Client: The nanobody covers a patch of helices and loops on a putative acyl carrier protein from Gammaproteobacteria.

Target: MSDKSQLVELQKQVAEMLNKDAIDADTPLGELGVDSLNVVEVILICEQIYTDVSDPEALIFDEFTTLRDMDAQLLEASDNFA

Starting binder: QVQLVESGGGLVQPGGSLRLSCVASGFSIYIYAMNWFRQAPGKEREFVAGVTGVAGTTYYADSVKGRFTVSRDDAKNTVYLQMNSLKPEDTGVYYCKRASRFGSDGLWGQGTQVTVSS

Predicted starting complex, target first:
Amino acid sequence: MSDKSQLVELQKQVAEMLNKDAIDADTPLGELGVDSLNVVEVILICEQIYTDVSDPEALIFDEFTTLRDMDAQLLEASDNFA
Amino acid sequence: QVQLVESGGGLVQPGGSLRLSCVASGFSIYIYAMNWFRQAPGKEREFVAGVTGVAGTTYYADSVKGRFTVSRDDAKNTVYLQMNSLKPEDTGVYYCKRASRFGSDGLWGQGTQVTVSS
């Protein structure tokens, strides 16, 4: 569990949410089909995977953000308060 | 306090070059998408170019591909826009923007004026 990439799990669950087989971690969210209507589902997925994050206001996501960027932000938020 | 400060704008002849800088304070840029927008008088701001956070992948509006290059220096917490082969239609105020939550205002700089005129 500690050896596994939270990013890999994030990619898997976001791909499932978008009804895709797989998605690249470096593609902007807007190109993947994430918008203001479904971004809440992505946030919920992040909360399920990154259980040590205590400051959700540190999470900054838009159509230009990638899953790799979100992973980095979530890990940084966890380190600051863990 | 978090802020973005652009610089490097000016008056230049068509075909000329300028390099814009955007210095970030209060946060590290390497985990956020950072974008350049521009606004001509009487028009809405339009996307110009940007760079993703960790991967550093660059992307461009069709109107500037091949002429503009975005880059960043994480150690200086600065994003650059190298503008070559400038045209009068590139005239406008250029803004740096950090990624923001969907549906919310982002963090914007004050802008720097670029004027391309013969």

How are mutations judged?

Consultant: Structures and binding changes alike are computed, not measured. Each trial is compared with the baseline, the best design so far, and only gains are carried forward. Numbering is sequential along each chain, not by antibody convention.

Client: What does p.Val54Ala do? In CDR2, Val54 rests against target Arg68, and its backbone hydrogen-bonds to Asp69.

Consultant: It is predicted to weaken binding. No reliable pose emerges; alanine may be too short to cover Arg68.

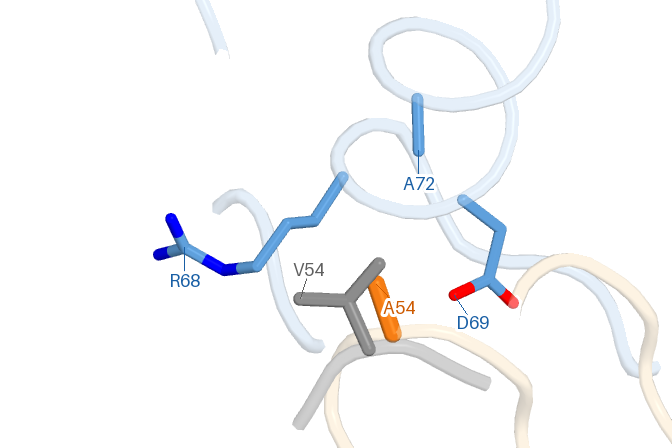
Binder p.Val54Ala near target Arg68 and Asp69, with the old side chain gray, the new orange and target residues blue. Only one of the repeated predictions is pictured each time, with dashes for its possible hydrogen bonds; the text counts only contacts that most of the models share.

Client: And p.Tyr59Ser? That ring lies against target Phe64.

Consultant: Predicted affinity is about unchanged, so the baseline stays. Serine loses the contact, but binder Phe37 now meets Phe64, perhaps compensating.

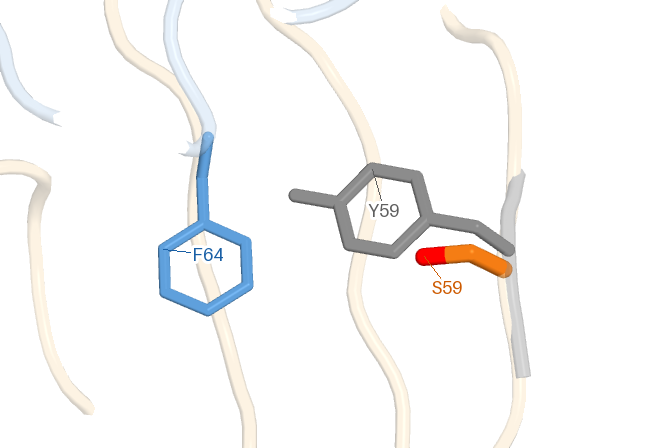
Binder p.Tyr59Ser beside target Phe64.

Client: What about p.Thr52Tyr + p.Val54Trp + p.Phe102Leu? Thr52 touches target Thr66, Val54 meets Arg68, and Phe102 in CDR3 spans target Val34 to Ser36, Val39 and Phe61 to Glu63.

Consultant: Predicted affinity falls sharply, and placement becomes uncertain. The new aromatics may crowd CDR2, while leucine lacks the broad face of a ring.

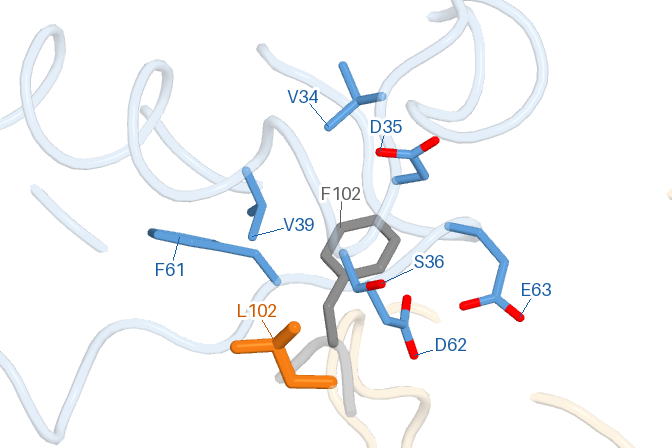
Binder p.Phe102Leu, overlaid on the baseline pose, near target Val39 and Phe61.

Client: Take p.Tyr32Trp + p.Asn35Phe + p.Ala55Lys. In CDR1, Tyr32 contacts target Ile60 and Gln73, and Asn35 contacts Phe64; in CDR2, Ala55 meets target Asp26.

Consultant: A large predicted loss, with no dependable pose. Lysine could pair with aspartate, but all three side chains grow and may not fit.

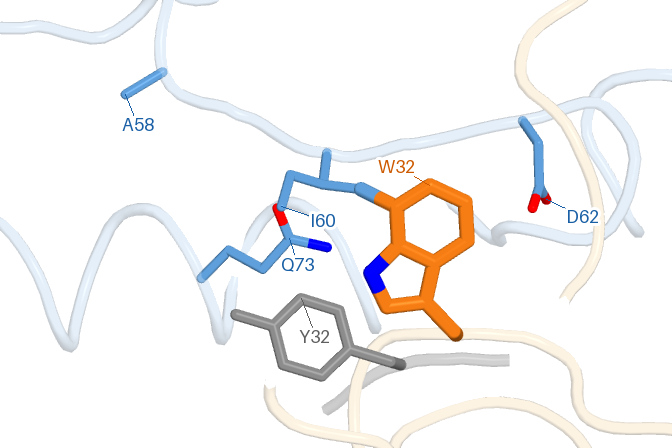
Binder p.Tyr32Trp near target Ile60 and Gln73.

Client: And p.Tyr30Ser + p.Tyr32Arg + p.Thr52Ile? Tyr30 grazes target Glu76, Tyr32 lies on Ile60 and Gln73, and Thr52 on Thr66.

Consultant: That is a poorer predicted binder, and its contacts are unresolved. Losing the ring at 32 or the hydroxyl at 52 might be responsible.

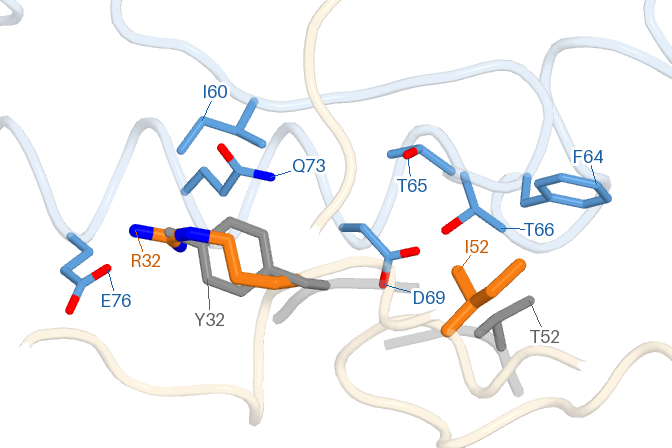
Binder p.Thr52Ile and p.Tyr32Arg near target Ile60, Thr66 and Gln73.

Client: How about p.Ile31Thr? This CDR1 isoleucine sits against target Ala72 and Gln73, its backbone hydrogen-bonded to the latter.

Consultant: Predicted affinity rises, and Thr31 enters the baseline. Those contacts persist. Binder Arg98 and Ala99 gain contacts with target Ile60 and Phe61 respectively, though binder Ser100 loses a hydrogen bond to Asp62. A smaller, polar side chain may let the loops settle better beside this helix.

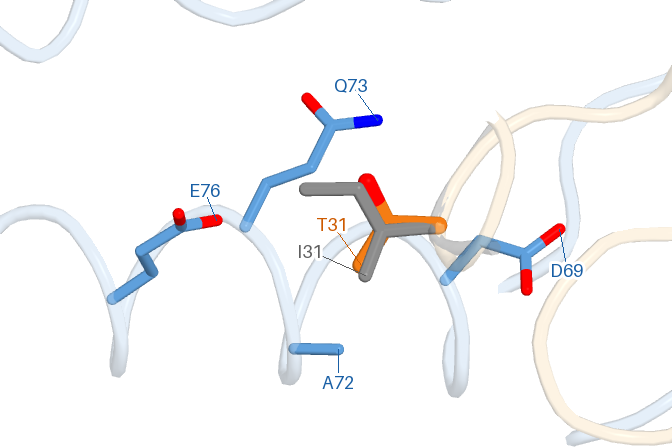
Binder p.Ile31Thr near target Ala72 and Gln73.

Client: What of p.Ala55Arg + p.Arg101Tyr + p.Phe102Tyr? Ala55 touches target Asp26, Arg101 now hydrogen-bonds to the backbone of target Glu57, and Phe102 rests on Val39 and Phe61.

Consultant: The combination is predicted to weaken binding greatly. No clear pose remains; bulk at 55 or 101 is a possible cause.

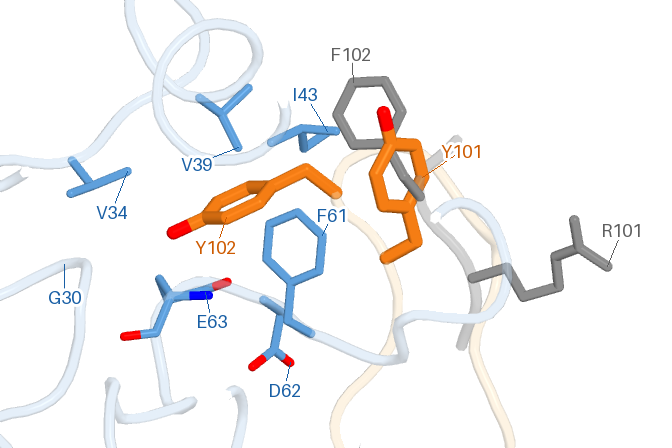
Binder p.Phe102Tyr and p.Arg101Tyr, overlaid on the baseline pose, near target Val39 and Phe61.

Client: Consider p.Asn35Asp + p.Gly53Asp + p.Thr57Glu. Asn35 meets target Phe64, the Gly53 backbone hydrogen-bonds to Asp69, and Thr57 brushes Asp26.

Consultant: Predicted affinity decreases steeply, without a trustworthy pose. The added carboxylates are probably repelled by this already acidic surface.

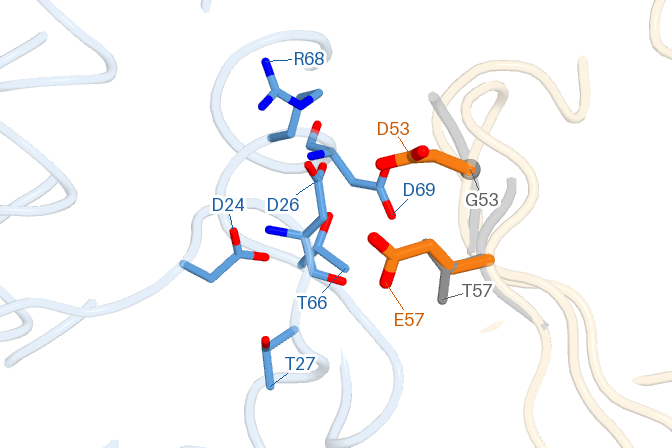
Binder p.Gly53Asp and p.Thr57Glu, overlaid on the baseline pose, near target Asp26 and Asp69.

Client: And p.Tyr32Leu + p.Gly53Leu + p.Ser100Ile? Tyr32 contacts target Ile60 and Gln73, Gly53 bonds to Asp69, and Ser100 skims Ile60 and Phe61.

Consultant: A far poorer predicted binder, with no settled position. Branched side chains at 53 and 100 may keep the binder's backbone from approaching closely.

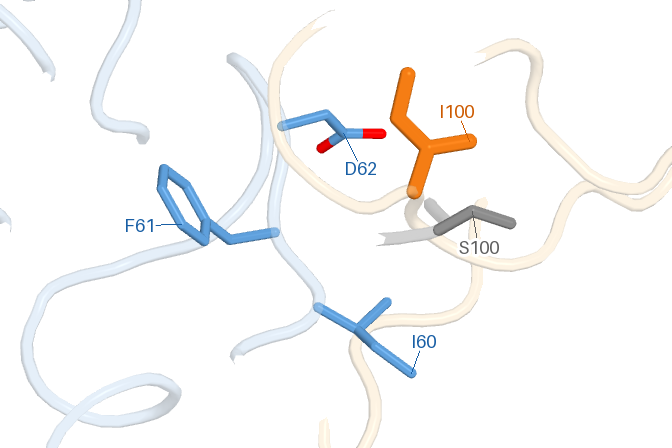
Binder p.Ser100Ile near target Ile60, Phe61 and Asp62.

Client: What about p.Thr31Leu + p.Tyr32Val + p.Arg101Tyr? Thr31 and Tyr32 share target Gln73, while Arg101 reaches the backbone of target Glu57.

Consultant: The predicted loss is large and the pose unreliable. Valine may cover Ile60 poorly, and tyrosine may not replace the arginine's hydrogen bond.

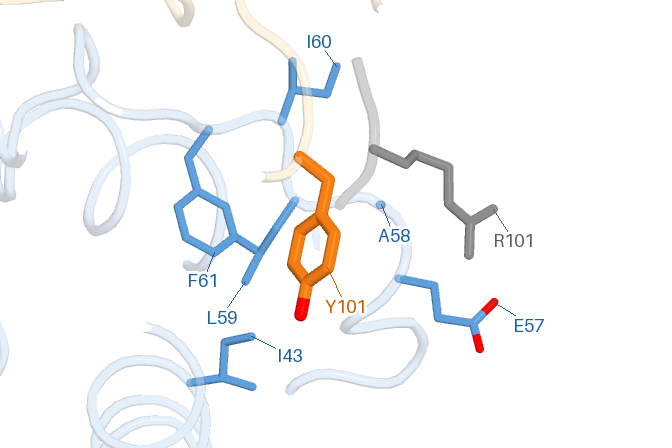
Binder p.Arg101Tyr near target Glu57 and Ile60.

Client: Take p.Ser100Gly + p.Arg101Pro + p.Phe102Tyr. Ser100 lightly touches target Ile60 and Phe61, Arg101 bonds to Glu57, and Phe102 lies on Val39 and Phe61.

Consultant: Predicted affinity increases, and all three join the baseline. Gly100 forms a backbone-to-backbone hydrogen bond with target Phe61, Pro101 rests on Ile60, and Tyr102 keeps the ring's contacts. Binder Thr31 loses its packing against Gln73. Flexible glycine beside rigid proline may shape CDR3 to follow the target loop. Tyr102 also appeared in a large predicted loss, so the credit belongs to the set.

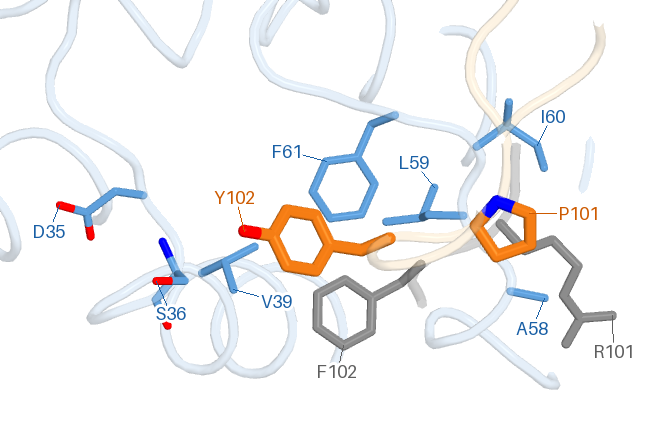
Binder p.Phe102Tyr and p.Arg101Pro near target Val39, Ile60 and Phe61.

Client: And p.Val54Met + p.Gly100Gln + p.Tyr102Arg? Val54 touches target Arg68, Gly100 bonds to Phe61, and Tyr102 covers Val39 and Phe61.

Consultant: Predicted affinity falls a long way. Met54 adds contact with target Ala72, but Gln100 loses the backbone bond and Arg102 finds no stable partner. Losing the CDR3 contacts probably outweighs anything methionine adds.

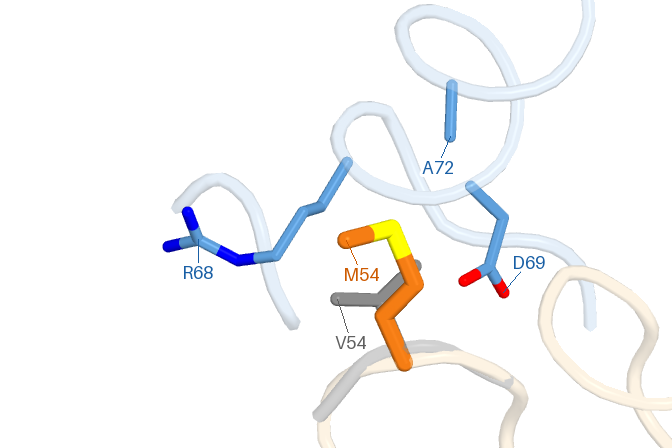
Binder p.Val54Met near target Arg68, Asp69 and Ala72.

Client: What of p.Tyr32Ala + p.Ala33Arg + p.Tyr102Phe? Tyr32 meets target Ile60 and Gln73, Ala33 meets Phe64, and Tyr102 meets Val39 and Phe61.

Consultant: A large predicted loss, with no convincing pose. Phenylalanine served at 102 earlier, so suspicion falls on removing the ring at 32 and pushing arginine against Phe64.

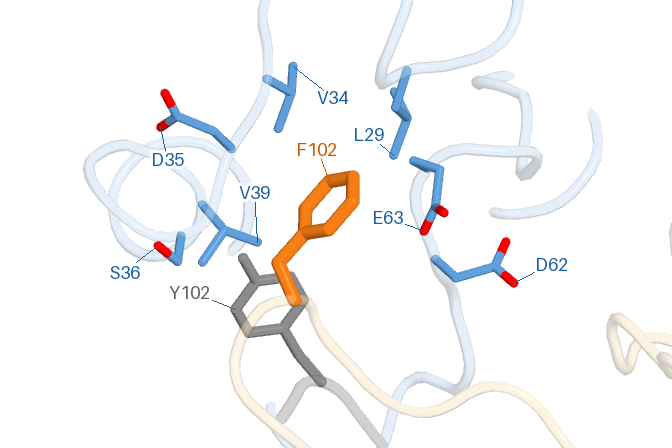
Binder p.Tyr102Phe near target Asp35, Ser36 and Val39.

Client: How about p.Tyr30Ser + p.Gly103Ser + p.Asp105Asn? None of these residues has a lasting target contact in the baseline.

Consultant: Together they are predicted to strengthen binding, and all are kept. Ser30 grazes target Glu76, Ser103 grazes Ser36, and Asn105 has no firm partner. The binder's Gly100 backbone gains a hydrogen bond to target Asp62, and Tyr102 extends to Asp35 and Ser36, while binder Ala99 loses contacts. Removing a negative charge may help against this acidic target, but the mutated residues' own contacts explain little.

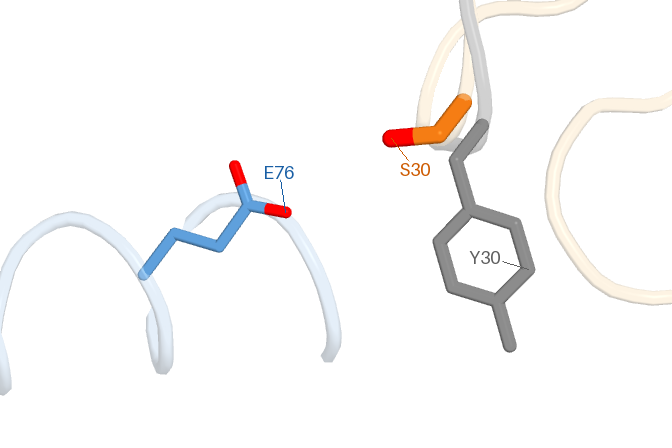
Binder p.Tyr30Ser beside target Glu76.

Client: Consider p.Thr31Ile + p.Ala55Leu + p.Tyr59Phe. Thr31 touches target Ala72 and bonds to Gln73, Ala55 meets Asp26, and Tyr59 now lacks a regular partner.

Consultant: Predicted affinity decreases. Leu55 adds target Arg68 and Phe59 reaches Pro28, but Ile31 lies against Gln73 without the hydrogen bond, and the contacts just gained by binder Gly100 and Tyr102 disappear. This fits the earlier preference for threonine, though the cause is not isolated.

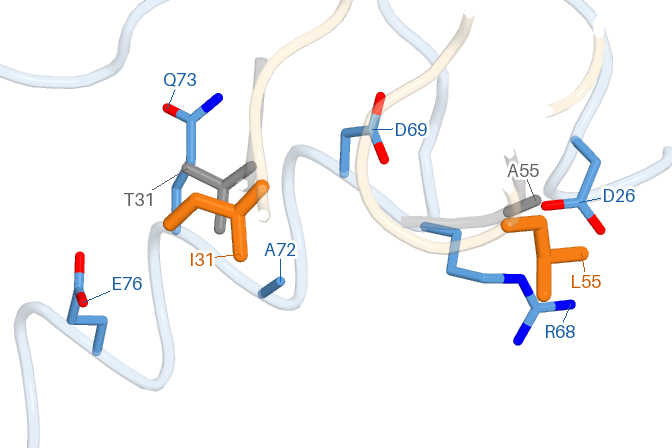
Binder p.Thr31Ile and p.Ala55Leu near target Asp26, Arg68 and Gln73.

Client: And p.Tyr32His + p.Asn35Trp + p.Gly53Met? Tyr32 rests on target Ile60 and Gln73, Asn35 on Phe64, and Gly53 bonds to Asp69.

Consultant: It is a much poorer predicted binder that cannot be placed reliably. Tryptophan and methionine may overfill spaces that suit small residues.

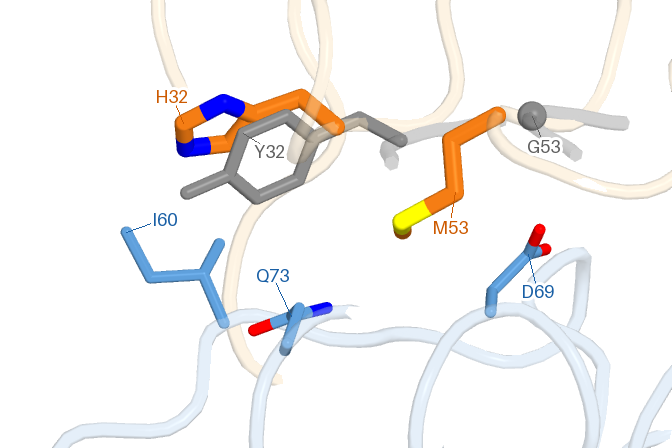
Binder p.Tyr32His and p.Gly53Met near target Ile60, Asp69 and Gln73.

Client: Which design comes out best?

Consultant: The one carrying p.Tyr30Ser + p.Ile31Thr + p.Ser100Gly + p.Arg101Pro + p.Phe102Tyr + p.Gly103Ser + p.Asp105Asn. It is a far better predicted binder than the start, with a confidently modelled interface.

Its sequence: QVQLVESGGGLVQPGGSLRLSCVASGFSISTYAMNWFRQAPGKEREFVAGVTGVAGTTYYADSVKGRFTVSRDDAKNTVYLQMNSLKPEDTGVYYCKRAGPYSSNGLWGQGTQVTVSS

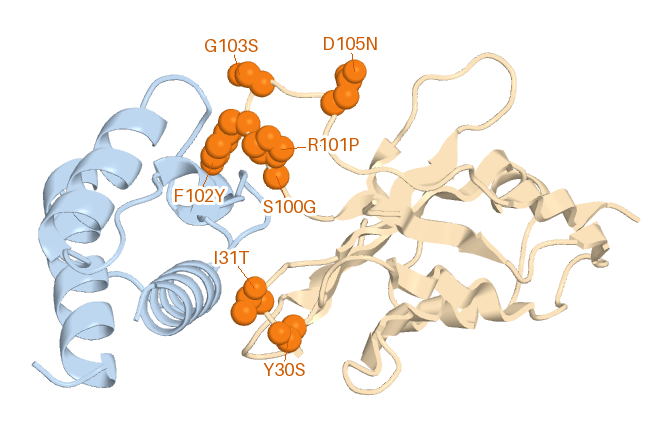
The final complex, with the target pale blue, the binder pale orange and side chains that differ from the start as orange spheres.

Client: So what does this target want from a binder?

Consultant: In CDR3, the predictions favor an aromatic ring at 102 against target Val39 and Phe61, preceded by glycine and proline, with backbone hydrogen bonds to target Phe61 and Asp62. Binder Lys97 adds a salt bridge to Asp62.

In CDR1, they favor threonine over isoleucine at 31 and retain Tyr32 beside target Ile60 and Gln73. Binder Ala33, Asn35 and framework Phe47 surround target Phe64. CDR2 stays compact, with the Gly53 and Val54 backbones bonding to target Asp69, and valine preferred to alanine against Arg68.

They disfavor added acidic residues, bulk at binder positions 33, 35, 52 and 53, and replacing Tyr32, although those warnings all come from combined mutations.